Engineer: The target is a bacterial methylated-DNA-[protein]-cysteine S-methyltransferase DNA binding domain-containing protein.

Target sequence: MTRYERASQIWAVLAWAARNRQTLTYRQVGKLIGVPTAGLGQLLEPIQSYCLTQNFPPLTILVVQQETGLPGSGFTGASAPEFARAQAEVFAKDWLEHGNPQPERLAAAVQQRPSNGPQGV

Starting minibinder: MSESERRQNYRAALNLLKVFWRQGNLDDFGRAIDIVPEFSDEDKAEFHAALAGDPEAQEELERRIRELEAQ

The predicted pose of the binder on its target:
């Protein structure tokens, strides 16, 4: 299973979490899709890039560190003063109306925003 | 939780199952059935039957997925 196939599955997990107005820790996401926590940042980056290119609320804001309740350091979808507003926008959006991005669309979004280092949302 | 909210939460849960089903990720499909709370015991039994290859259960799952996609 490719990185982008995994990312599309995580999208559906996060759309479900958004509808339920909840956050998930990195560990919780990893358990839901059967992947190690250490690899999740690479799987979340396509989702973050896609939301930026589509001008969507930053869906990955819902994935938080257990210790802080805040997104990891690789999250760039909103500045810290705007976290509460950005999260509210994520909860308010009808993600099912948009539908699930295909893996190819997530891959394209990453290529439109090239990265030169370790990527971890 | 209102009836409208419950219905939308069910749709989000079914959307998650749809993604796993359409991508052939049956391990995660089976895990999701048991983890997400939106499914009744009857729903879970039908989804597990579809996972096990029951053609009538698979037809019903596909029907629910098509209904979700038409909204």
């Amino acid at each position: 299973m490719t990185r982008y196939e995994r990312a599309s599955q995580i999208w559906a997990v996060l759309a479900w979490a958004a509808r339920n107005r909840q956050t998930l820790t990195y560990r919780q996401v990893g358990k839901l899709i059967g992947v190690p926590t250490a690899g999740l940042g690479q799987l979340l980056e396509p989702i973050q890039s896609y939301c930026l290119t589509q001008n969507f609320p930053p869906l990955t804001i819902l994935v938080v560190q257990q210790e802080t309740g805040l997104p990891g350091s690789g999250f760039t979808g909103a500045s810290a003063p705007e976290f509460a507003r950005a999260q509210a926008e994520v909860f308010a959006k009808d993600w099912l109306e948009h539908g699930n991005p295909q893996p190819e669309r997530l891959a394209a979004a990453v290529q439109q925003r090239p990265s030169n280092g370790p990527q971890g949302v | 939780m209102s009836e409208s909210e419950r219905r939308q939460n069910y749709r989000a849960a079914l959307n998650l199952l749809k993604v796993f089903w359409r991508q052939g990720n049956l391990d995660d499909f089976g895990r999701a059935i048991d983890i997400v709370p939106e499914f009744s015991d009857e729903d879970k039994a039908e989804f597990h039957a579809a996972l096990a290859g029951d053609p009538e259960a698979q037809e019903e799952l596909e029907r629910r997925i098509r209904e979700l996609e038409a909204q």

Analyst: All structures and outcomes here are computed predictions of the binding interface, not measurements.

Engineer: What does the binder mutation I35→F do in the first round?

Analyst: I35, on helix 2, rests against target L32. With phenylalanine, predicted affinity is higher, and this becomes the current lead. The ring keeps that contact and also reaches target W16, probably covering more hydrophobic surface.

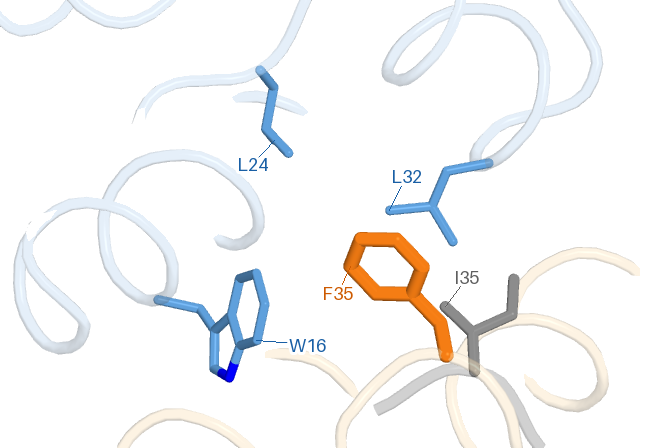
I35→F near target W16, L24 and L32, with the old side chain gray, the new one orange and target residues blue. Only one of the repeated predictions is pictured each time, with dashes for its possible hydrogen bonds; only those that persist from model to model count as bonds in the text.

Engineer: What about Q8→I on helix 1?

Analyst: Q8 lies against target R19. The mutation is predicted to diminish binding and is dropped. Isoleucine still meets that arginine, so the contacts don't explain the loss.

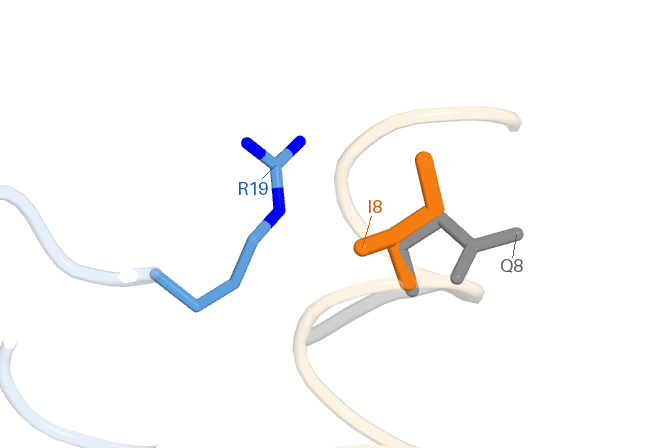
Q8→I beside target R19.

Engineer: And A32→D on helix 2?

Analyst: A32 only grazes target L32. Predicted affinity is far lower, and no reliable complex emerges. A charge beside that leucine is probably costly to shield from water. Alanine stays.

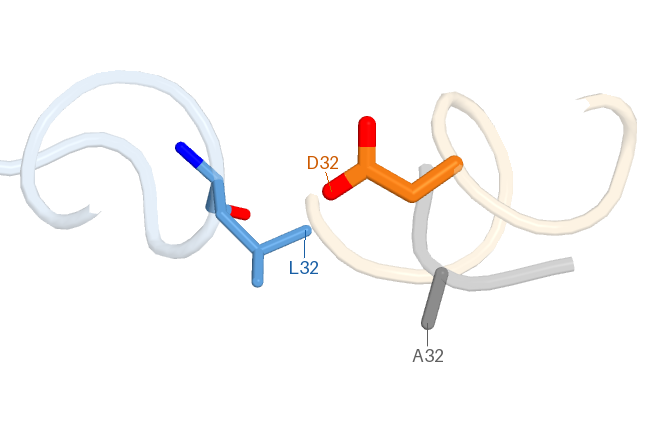
A32→D overlaid on the earlier pose, near target L32.

Engineer: How does E38→R fare?

Analyst: E38, in a binder loop, leans on target W16 and hydrogen-bonds to both it and target N20. Reversing the charge is predicted to diminish binding sharply, so glutamate stays. The variant has no dependable placement, plausibly because arginine cannot accept hydrogen bonds as a carboxylate does.

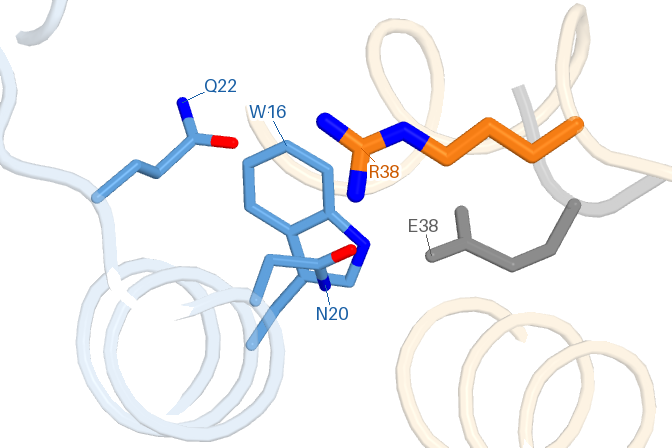
E38→R overlaid on the earlier pose, with target W16, N20 and Q22.

Engineer: What happens with L16→A?

Analyst: L16, on helix 1, sits against A12 and V13 of a target helix. Predicted affinity falls steeply, and the current lead stands. The binder's position becomes uncertain; alanine is probably too small to fill this hydrophobic spot.

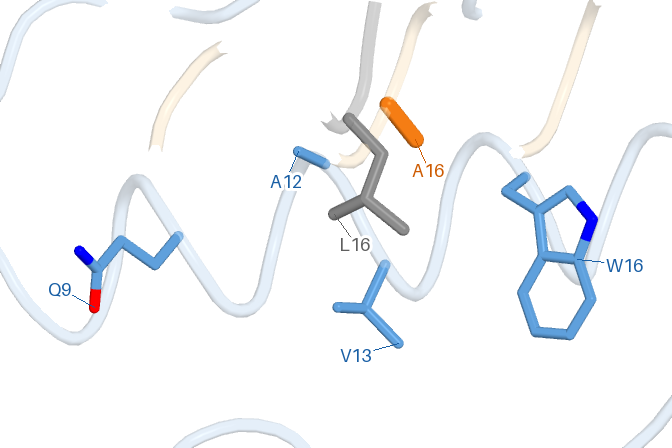
L16→A facing target Q9, A12, V13 and W16.

Engineer: And L16→V?

Analyst: Replacing the same leucine, against target A12 and V13, is predicted to boost binding greatly, making this the current lead. Valine keeps both contacts and adds target W16, while binder F35 gains target L24. Its compact, branched shape may fill the spot while letting the helices settle closer.

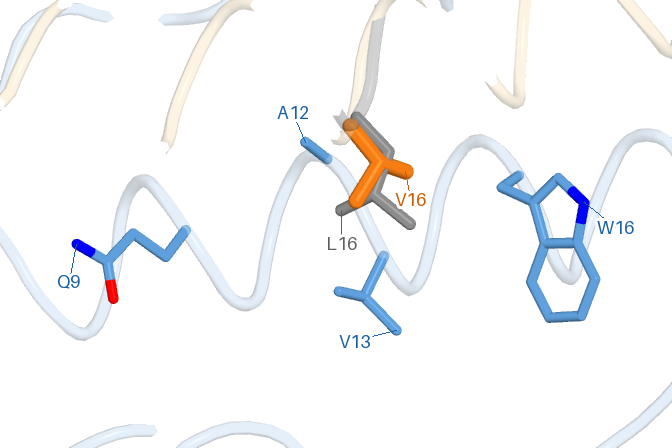
L16→V facing target Q9, A12, V13 and W16.

Engineer: What does V16→E/R31→D do?

Analyst: V16 touches target A12, V13 and W16. R31, on helix 2, lies along target L32 and hydrogen-bonds to its backbone. Predicted affinity is far lower, and the pair is discarded. No credible complex forms in the model. Burying glutamate and losing arginine's hydrogen bond could both hurt, but their effects can't be separated.

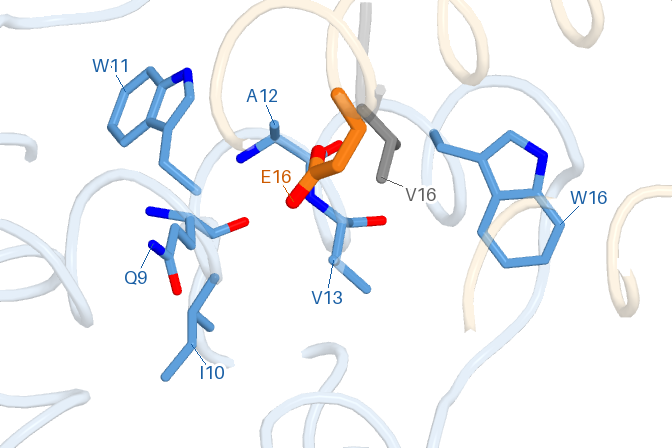
V16→E overlaid on the earlier pose, near target A12, V13 and W16.

Engineer: How about A12→L on the binder's helix 1?

Analyst: That alanine nestles against target W16 and R19. Leucine is predicted to diminish binding severely and isn't kept. It finds no consistent partner, and binder N25 loses its packing and hydrogen bond with target Q9. The extra bulk probably displaces the binder.

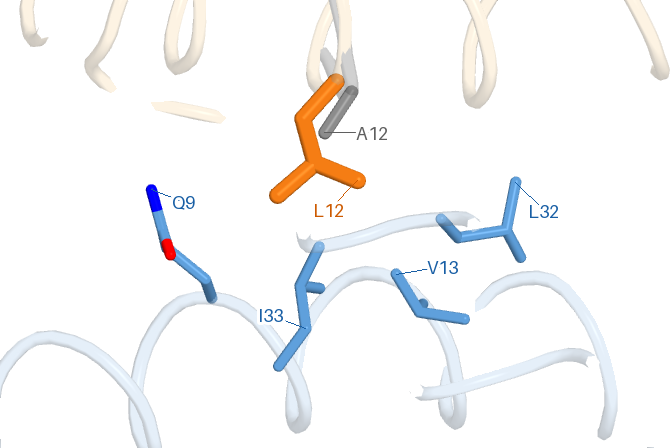
A12→L with the old binder overlaid on the new pose, showing target Q9, V13, L32 and I33.

Engineer: What comes of N9→Y/A13→F, also on helix 1?

Analyst: N9 brushes target W16, R19 and N20, and A13 skims the same tryptophan. Predicted affinity is much lower, so neither is retained. The binding arrangement is unresolved. Two aromatic rings may crowd the helix face, though either could be responsible.

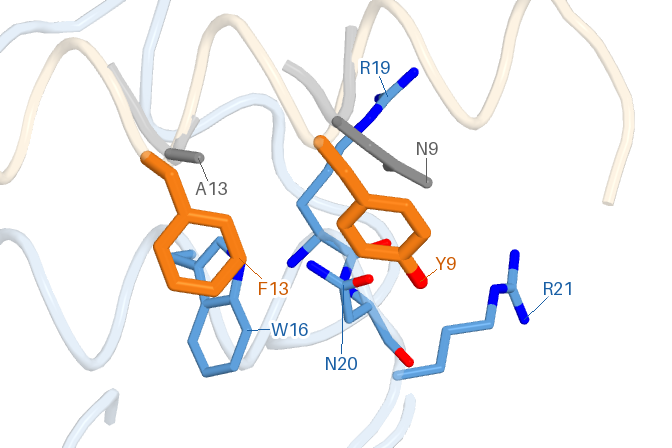
N9→Y/A13→F overlaid on the earlier pose, near target W16, R19 and N20.

Engineer: And F20→Y?

Analyst: F20, on helix 1, contacts target Q9 and I33. The added hydroxyl brings a large drop in predicted affinity, so phenylalanine stays. Tyrosine keeps target Q9, loses I33 and hydrogen-bonds to the backbone of target L32, while binder R31 loses its own bond there. The new bond apparently fails to repay what it disrupts.

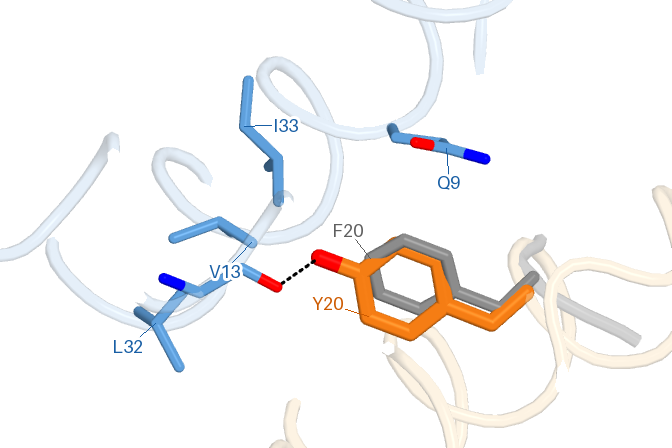
F20→Y among target Q9, V13, L32 and I33.

Engineer: What about V16→N/N25→M?

Analyst: V16 meets target A12, V13 and W16. N25, in a binder loop, touches target M1 and Q9 and hydrogen-bonds to the latter. Together the mutations are predicted to diminish binding greatly, and both are dropped. With no trustworthy complex, the cause could be a polar amide in a hydrophobic spot, the lost hydrogen bond, or both.

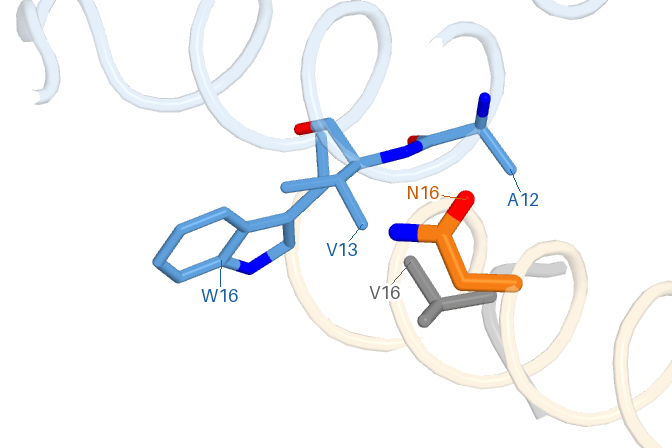
V16→N overlaid on the earlier pose, with target A12, V13 and W16.

Engineer: How does the round with N15→R go?

Analyst: N15, on helix 1, touches target L96 and hydrogen-bonds to target N100. Predicted affinity is far lower, leaving the current lead in place. The variant cannot be placed reliably; arginine may be too long to reproduce that short polar link.

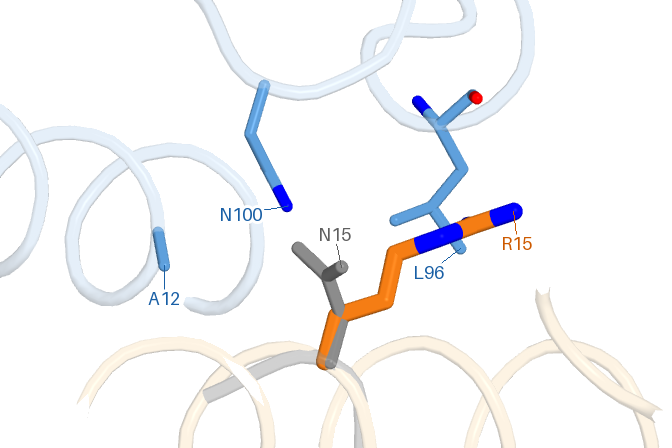
N15→R overlaid on the earlier pose, near target A12, L96 and N100.

Engineer: And A13→V/R31→K?

Analyst: A13 is just within reach of target W16, while R31 holds target L32 through packing and a backbone hydrogen bond. The pair is predicted to diminish binding heavily and is set aside. Valine now contacts target W16, but lysine only skims target K31 and G34. Binder V16 and P37 lose target W16, and F35 loses target L24. Either mutation might shift the surrounding packing.

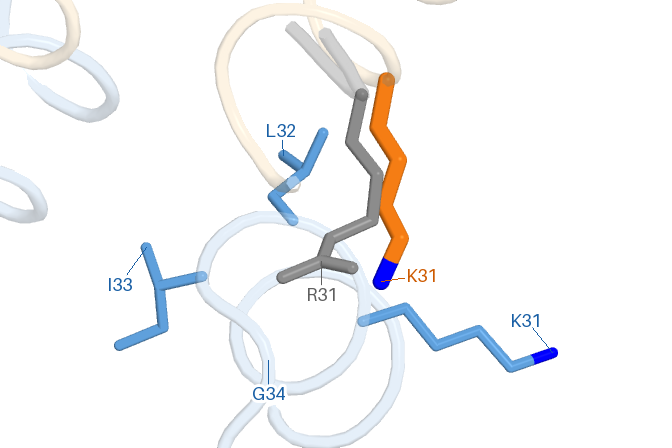
R31→K near target K31, L32, I33 and G34.

Engineer: What does V36→L do?

Analyst: V36, in the loop after helix 2, rests on target W16. Leucine is predicted to boost binding and joins the current lead. It keeps that contact, and binder N9 gains packing against target R19. However, V16 loses target W16, F35 loses target L24, and Q23 loses its hydrogen bond to target Q9. Leucine may cover the tryptophan better, but these mixed changes give no clear explanation.

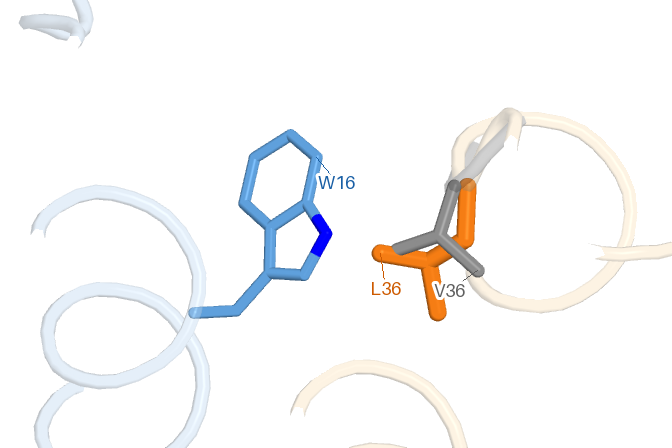
V36→L beside target W16.

Engineer: How about D28→A/P37→Y?

Analyst: D28, on helix 2, forms a salt bridge with target R6, hydrogen-bonds to target Q9 and touches target I33. Loop residue P37 lies on target W16. Predicted affinity is higher, so both mutations enter the current lead.

Alanine keeps only the I33 contact. Tyrosine spreads across target W16, N20 and Q22, hydrogen-bonding to the last. Binder N9 and Q23 gain hydrogen bonds to target R19 and Q9, respectively, and V16 regains target W16. These gains may outweigh the lost salt bridge, but neither mutation can be credited alone.

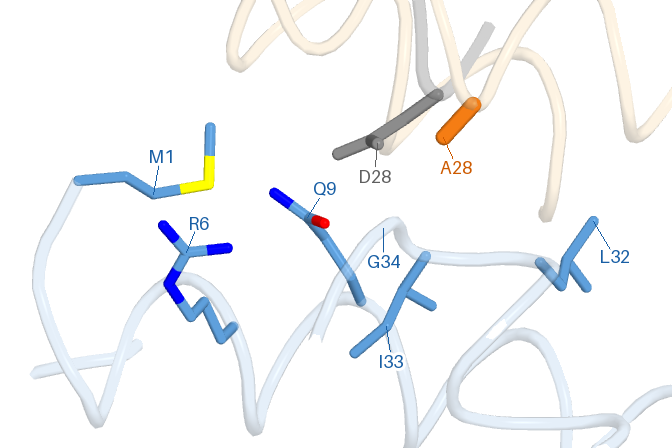
D28→A near target R6, Q9 and I33.

Engineer: And Q8→M/A13→R?

Analyst: Q8 contacts target R19, and A13 grazes target W16. Predicted affinity is essentially unchanged, so the current lead stays. Each replacement makes much the same contact as before, though binder A12 loses target R19, V16 loses target W16, and Y37 loses target N20. Flexible side chains may be tolerated here, or their effects may cancel.

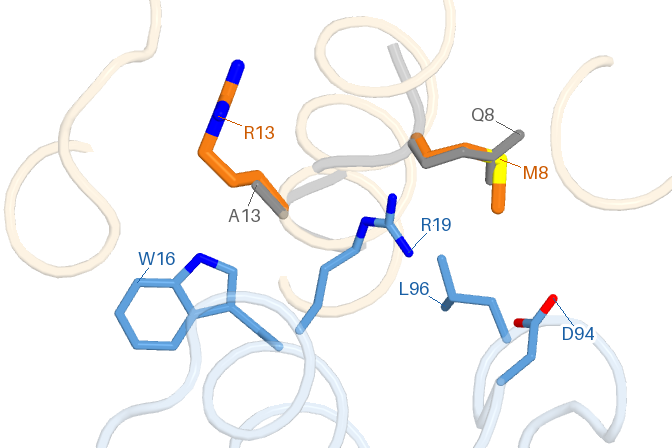
Q8→M/A13→R with target W16, R19, D94 and L96.

Engineer: Which variant ranks highest overall?

Analyst: The one carrying L16→V/D28→A/I35→F/V36→L/P37→Y. Its predicted affinity is far higher than the starting design's, and its interface is modelled with confidence.

Its sequence: MSESERRQNYRAALNVLKVFWRQGNLDAFGRAIDFLYEFSDEDKAEFHAALAGDPEAQEELERRIRELEAQ

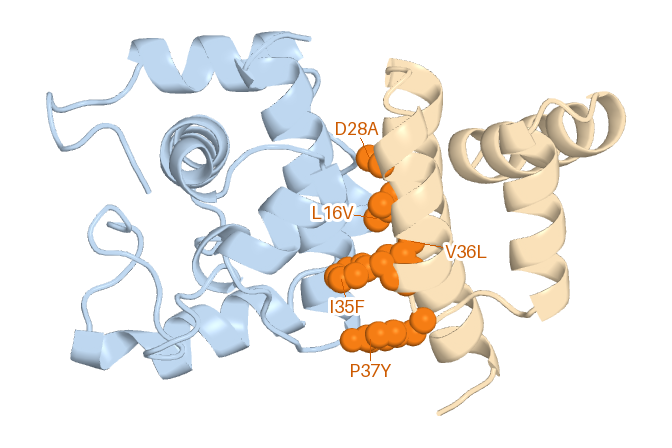
The final complex, with the target pale blue, the binder pale orange and side chains that differ from the start as orange spheres.

Engineer: What does this target want from a binder?

Analyst: The predictions favor close hydrophobic packing around target W16 and the neighboring A12, V13, L32 and I33. On the binder, that means valine at 16, a small alanine at 12, phenylalanines at 20 and 35, and leucine at 36. Tyrosine at 37 is favored together with alanine at 28, so the salt bridge there appears dispensable.

Polar binder residues frame that patch with hydrogen bonds: N9 to target R19, N15 to target N100, Q23 and N25 to target Q9, R31 to the target backbone, and E38 to target W16 and N20.

The predictions disfavor alanine at binder position 16, isoleucine at 8, leucine at 12, tyrosine at 20, aspartate at 32, and arginine at 15 or 38. Polar residues at 16, replacements for R31 and aromatics at 9 and 13 also look risky, though that evidence comes only from paired mutations.